The target is an HTH hxlR-type domain-containing protein, possibly a single domain of it: MSLLSGKWKISILNHLTKGPVRFNELQRLLPDATQRMITMQLRMLESDGLIIRKVYPVAPPKVEYYLSDLGEELAPMLQMLCKFGSTYIEKFPDEVSCDNDDSRRDTVNVR

The starting design is an 82-residue minibinder: DPEEAAKAEILMIASNLKALAKVLKRLAEHKSPKRRKEMLAAVKEVEGDADEVEKNINDVPKRRELLKKALMDLWNTLYEFL

Computed backbone of the complex, before any changes:
């Protein structure tokens, strides 16, 4: 297992296509990833300009992550993989799954 | 017509792959020079895959295999370079 594996970044970005999330929500969405791994991936995604960390001025402080403009440009790519990957590829990777993975069949014949 | 609907969907996917290649080229500019070169080569492969799908749109078994390749190449590009 690589701490710098791209699969965790893709999984995080895919979840963020649905809207801003807090860190503990990402932990629940990625139960196989450690807190240290998630923190590292978020820092790298922020450094690459793909996500933004926002601190809300409330008490207690609220911190959320969301897609930057560049990250939003990637969203159609992730959605296309989600929608059509499982349709056309028998063993499609889990990291780019839709909100309703069970609504997509594992195999589909293209005419 | 189901065949015309299938063609339209697959052509839309191919068109979207080319549009997304432009986004990937912009992401590549955030990489070191060596990684940028490698990423641009991978993106060029995805563009070629989209062209092959369009070229073979009327060959049902072949377009299916070409589309699978295109989607896997896109996935591998994201996996390798994100």
């Amino acid at each position: 297992m690589s701490l710098l594996s791209g699969k965790w970044k893709i999984s995080i970005l895919n979840h963020l296509t649905k809207g801003p999330v807090r860190f503990n929500e990402l932990q629940r969405l990625l139960p196989d990833a450690t807190q240290r791994m998630i923190t590292m991936q978020l820092r790298m995604l922020e450094s690459d300009g793909l996500i933004i960390r926002k601190v809300y001025p409330v008490a207690p402080p609220k911190v959320e992550y969301y897609l930057s403009d560049l990250g939003e440009e990637l969203a159609p790519m992730l959605q296309m993989l989600c929608k059509f990957g499982s349709t056309y590829i028998e063993k499609f990777p889990d990291e780019v799954s839709c909100d309703n993975d069970d609504s997509r069949r594992d195999t589909v014949n293209v005419r | 017509d189901p065949e015309e609907a299938a063609k339209a969907e697959i052509l839309m996917i191919a068109s979207n792959l080319k549009a997304l290649a432009k986004v990937l080229k912009r992401l590549a500019e955030h990489k070191s020079p060596k990684r940028r070169k490698e990423m641009l080569a991978a993106v060029k492969e995805v563009e070629g895959d989209a062209d092959e799908v369009e070229k073979n749109i009327n060959d049902v078994p072949k377009r299916r295999e070409l589309l699978k390749k295109a989607l896997m190449d896109l996935w591998n590009t994201l996996y390798e370079f994100l």

The site is mostly helical and largely hydrophobic. Binder helix 1 lies along target M77, M80 and F84, while binder R26 and K31 form salt bridges with target E73 and D48. Helix 3 meets target L81, Y88 and I89, and the binder's last residue reaches target K9, I10 and L13. All structures and binding effects here are computed, not measured.

Would R64F make the binder better?

Result: Probably not; it looks unchanged. Binder R64, in helix 3, has no lasting contact with the target, whereas phenylalanine rests against target Y88. Binder L24, L74 and L78 meanwhile lose touch with target M77, which may offset that gain.

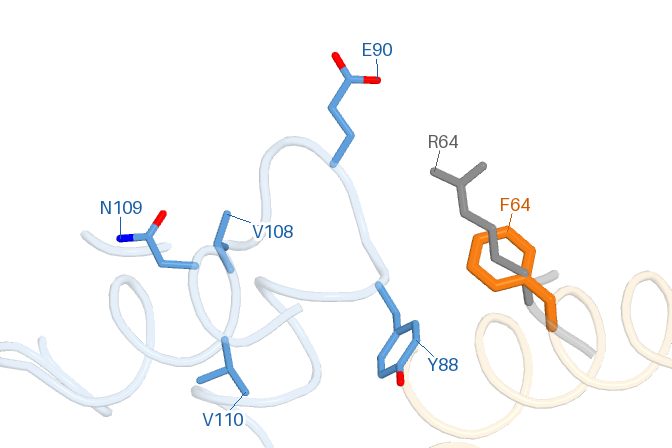
R64F near target Y88 and E90, with the old side chain in gray, the new one in orange and target residues in blue. Throughout, dashed lines are the polar contacts of just the one model drawn; the text goes by what most predictions agree on, which may be fewer bonds.

Does E9Q leave the binder binding the target better or worse than the running best?

Result: Neither; predicted binding is about equal. In helix 1, both side chains lie against target F84. Glutamine adds a hydrogen bond to target Y88, and binder R64 gains one to the backbone of target T87. Such bonds may do little more than replace bonds to water.

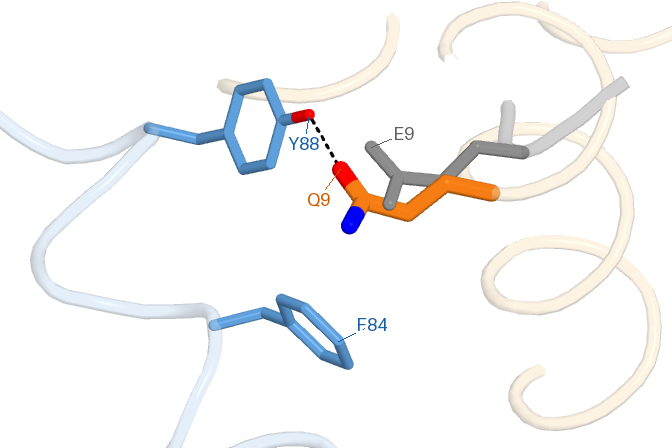
E9Q with target F84 and Y88.

Would you expect R63Q to loosen this binder's hold on the target?

Result: No, the modelled hold is about the same. Neither side chain at this helix 3 position keeps in contact with the target, so the lost positive charge probably matters little.

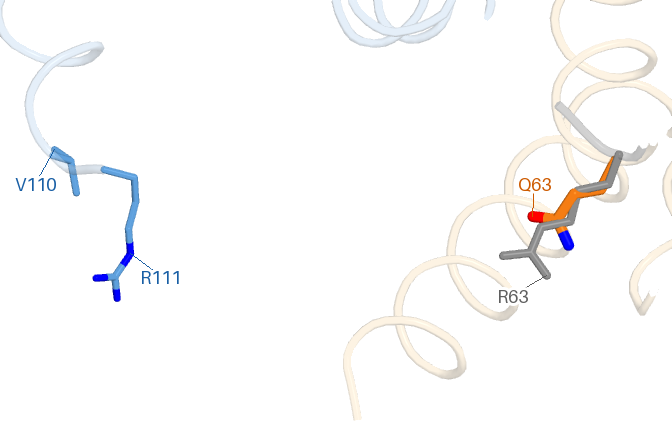
R63Q with target V110 and R111.

What does P2E do to affinity for the target?

Result: It leaves predicted affinity essentially unchanged. Binder P2, at the start of helix 1, has no stable target partner, and glutamate only brushes target R111. Binder Y79 trades its contact with target K7 for a hydrogen bond to the backbone of target L3.

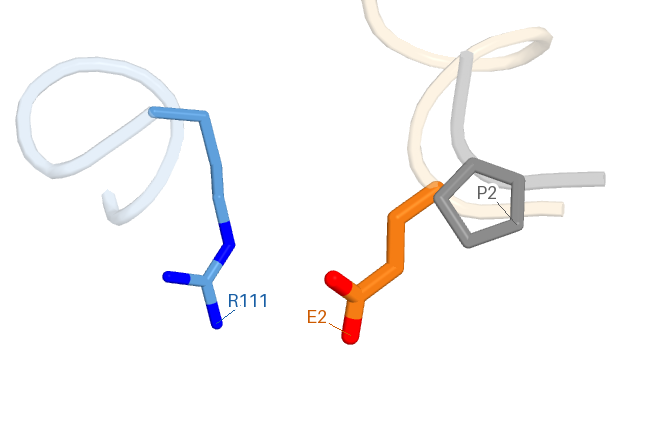
P2E with target R111.

What does L82Q do to binding?

Result: It impairs predicted binding, and the starting design remains the running best. The binder's terminal leucine nestles against target K9, I10 and L13 and makes a backbone hydrogen bond to K9. Glutamine loses that bond and merely grazes target K9 and M44. The binder also shifts, weakening its contact with target M77. A polar amide seems a poor match for this hydrophobic patch.

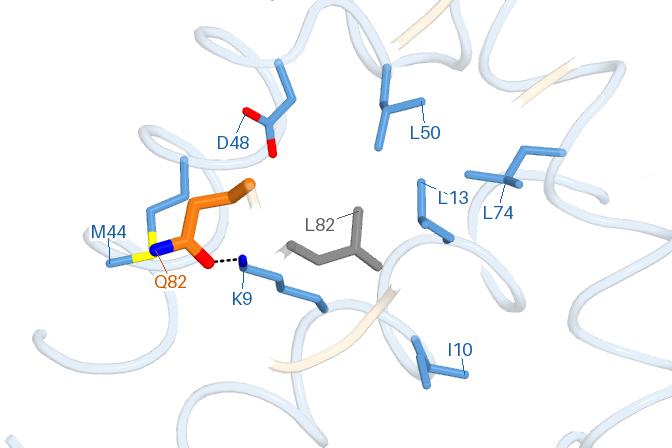
L82Q with target K9, I10, L13 and M44.

Does the L74M variant show enhanced affinity over the running best?

Result: Yes, predicted affinity is greatly enhanced, and this design becomes the running best. In helix 3, binder L74 touches target M77 and L81, while methionine keeps only L81. Helix 1 contacts rearrange too: binder I13, N16 and V23 gain target Y88, M80 and M77 respectively, while binder L17, V23 and L24 lose target M80, E73 and M77. The flexible, unbranched methionine may let both helices settle more comfortably, though the contacts alone do not explain so large a gain.

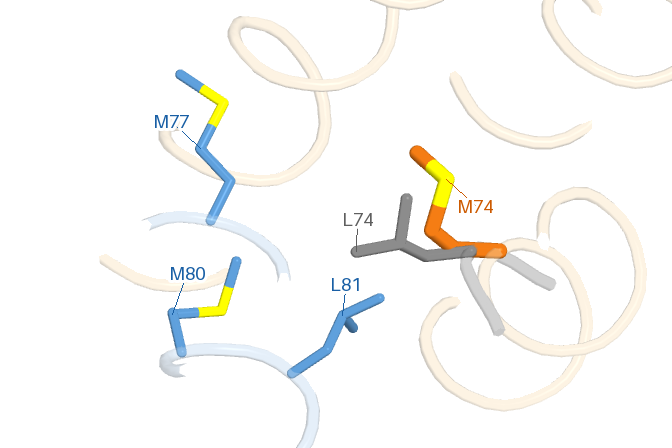
L74M with target M77, M80 and L81.

Would L82F make the binder, now carrying L74M, better?

Result: Probably not; it looks worse. Phenylalanine keeps leucine's backbone hydrogen bond to target K9 and its contacts with target I10 and L13, and also reaches target L50, L74 and L78. However, binder R26 leaves target L70, and binder Y79 loses a hydrogen bond to the backbone of target P93. Accommodating the ring may strain the fit elsewhere.

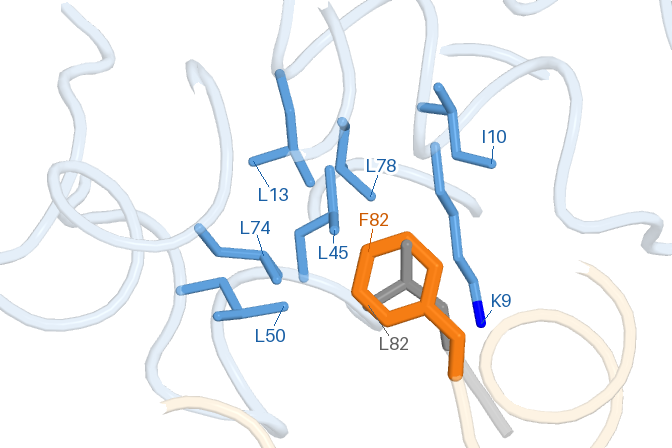
L82F with target K9, I10, L13, L50, L74 and L78.

Does L27M leave binding better or worse than in the running best?

Result: Worse, by prediction. Binder L27, in helix 1, sits against target D48 and L50, and methionine retains only L50. Farther off, binder W75 loses contact with target S97 and a hydrogen bond to the backbone of target P93. Leucine's branched shape may seat this end of the helix better.

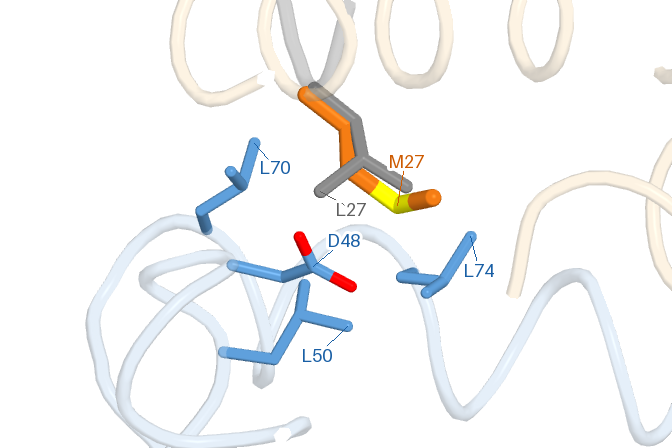
L27M with target D48, L50, L70 and L74.

Would you expect K68Q to loosen the binder's hold?

Result: No, the computed hold is much the same. In helix 3, lysine lies along target Y88 and I89. Glutamine stays against I89 and hydrogen bonds to the backbone of Y88, apparently an even trade.

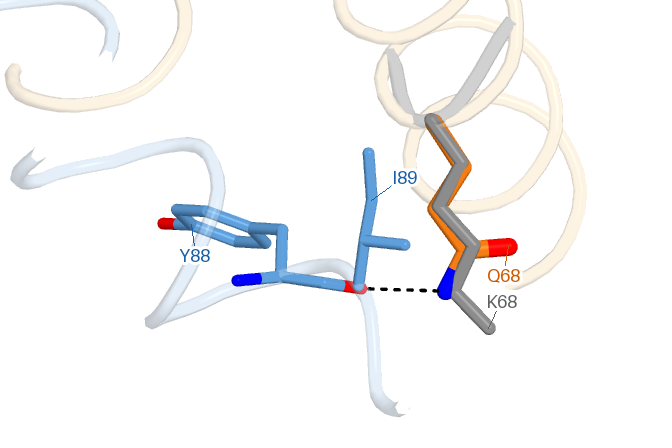
K68Q with target Y88 and I89.

What does M72F do to affinity for the target?

Result: It lowers predicted affinity. Binder M72, in helix 3, fits against target I89, F92 and P93, but phenylalanine only skims I89. Its binder neighbours suffer as well: K68 loses target I89, and W75 loses target S97 and its hydrogen bond to the backbone of target P93. The rigid ring is probably too bulky here.

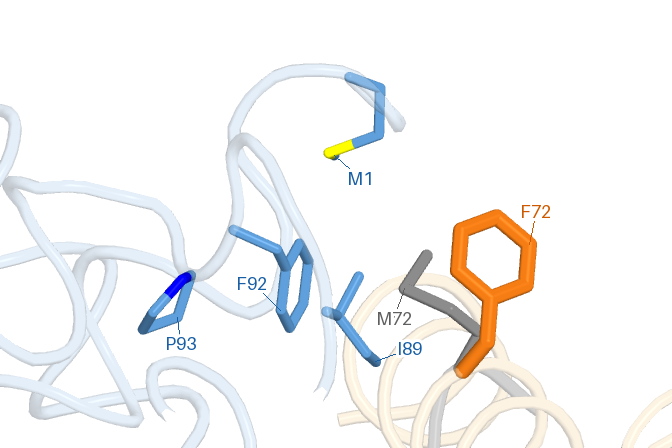
M72F with target I89, F92 and P93.

How does I10Y affect binding?

Result: It leaves predicted binding about unchanged. Binder I10, in helix 1, scarcely reaches target Y88, whereas tyrosine leans on it. Other binder residues already meet that ring, so further cover may add little.

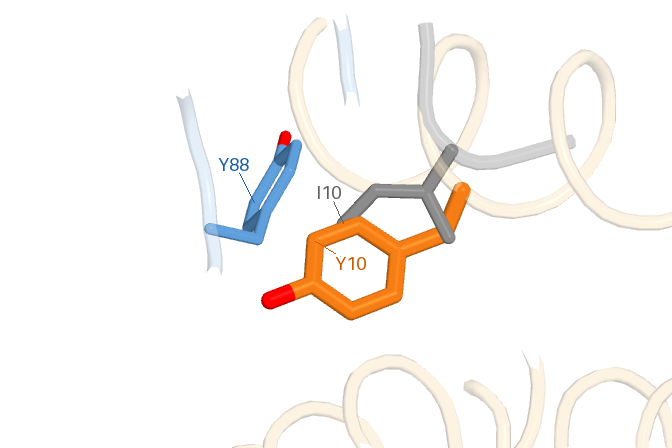
I10Y with target Y88.

Does the N16F variant show enhanced affinity over the running best?

Result: Yes, predicted affinity is enhanced, and the swap joins L74M in the running best. In helix 1, asparagine touches only target M80, while phenylalanine spans target M77, M80, L81 and F84. Replacing a polar amide with an aromatic ring likely suits this hydrophobic surface, enough to outweigh the hydrogen bonds that binder W75 and Y79 lose to the backbone of target P93.

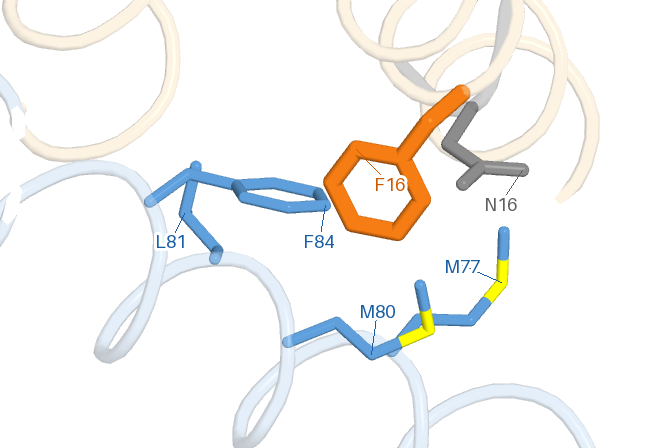
N16F with target M77, M80, L81 and F84.

Would H30K make the binder better?

Result: Probably not; it looks unchanged. Late in helix 1, histidine rests on target D48 and hydrogen bonds to its backbone. Lysine keeps the contact but loses the bond, and despite its positive charge shows no salt bridge.

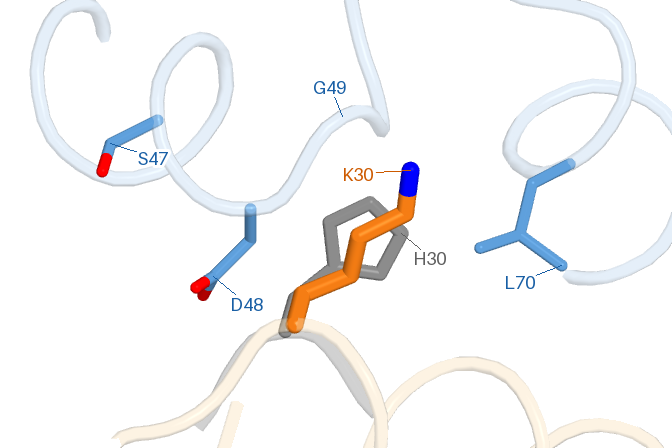
H30K with target S47, D48, G49 and L70.

Does M72V leave the binder binding better or worse than the running best?

Result: Neither; modelled binding looks about equal. Valine keeps methionine's contact with target I89 but gives up target F92 and P93. Those contacts therefore seem dispensable, which suggests that the trouble with phenylalanine lies in its bulk or its poor contact with I89.

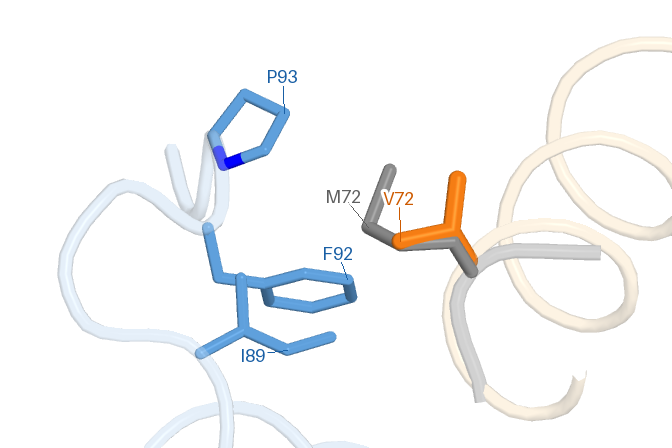
M72V with target I89, F92 and P93.

Would you expect A19V to loosen the binder's hold?

Result: No, the hold is predicted to stay about the same. Binder A19, in helix 1, only just reaches target M77. Valine makes fuller contact with it, while binder W75 loses target C98, possibly cancelling any benefit.

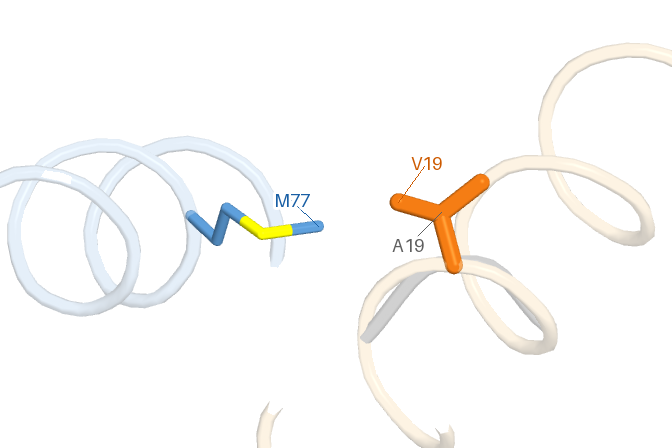
A19V with target M77.

What does A19G do to affinity for the target?

Result: It leaves computed affinity roughly unchanged. Glycine, like alanine, has only a glancing contact with target M77. With valine also neutral, this binder position appears to contribute little among the small residues tried.

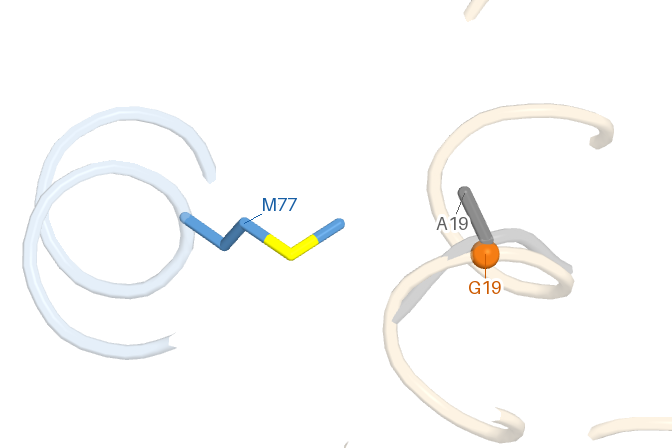
A19G with target M77.

The best design overall carries L74M and N16F. It is predicted to bind far better than the starting design, and its interface is modelled with confidence. Its sequence is: DPEEAAKAEILMIASFLKALAKVLKRLAEHKSPKRRKEMLAAVKEVEGDADEVEKNINDVPKRRELLKKALMDMWNTLYEFL

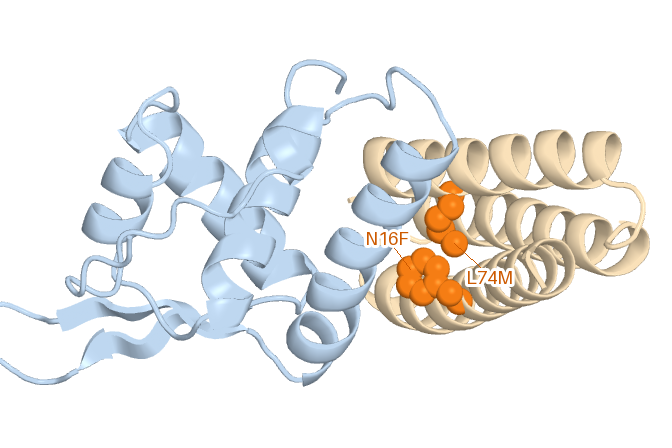
The whole final complex, with the target in pale blue, the binder in pale orange and the L74M and N16F side chains as orange spheres.

What does this target want from a binder?

The predictions favor well-fitted hydrophobic side chains along the target helix bearing M77, M80, L81, F84 and Y88. Above all, they favor a flexible methionine at binder position 74, against target L81, followed by an aromatic ring at binder position 16. Binder M12, I13, L20, V23, L67 and L71 complete that surface. Binder W75 and Y79 extend it toward target I10 and D94, and binder R26 and K31 pair with target E73 and D48, though none of these supporting positions is tested by a swap.

Elsewhere the predictions favor moderate size: leucine at binder positions 27 and 82, and methionine or valine at 72. They disfavor methionine at 27, phenylalanine at 72 or 82, and polar glutamine at 82. The swaps tried at binder positions 2, 9, 10, 19, 30, 63, 64 and 68 make little predicted difference, even when they add a contact, so fit appears to matter more than simply touching more of the target.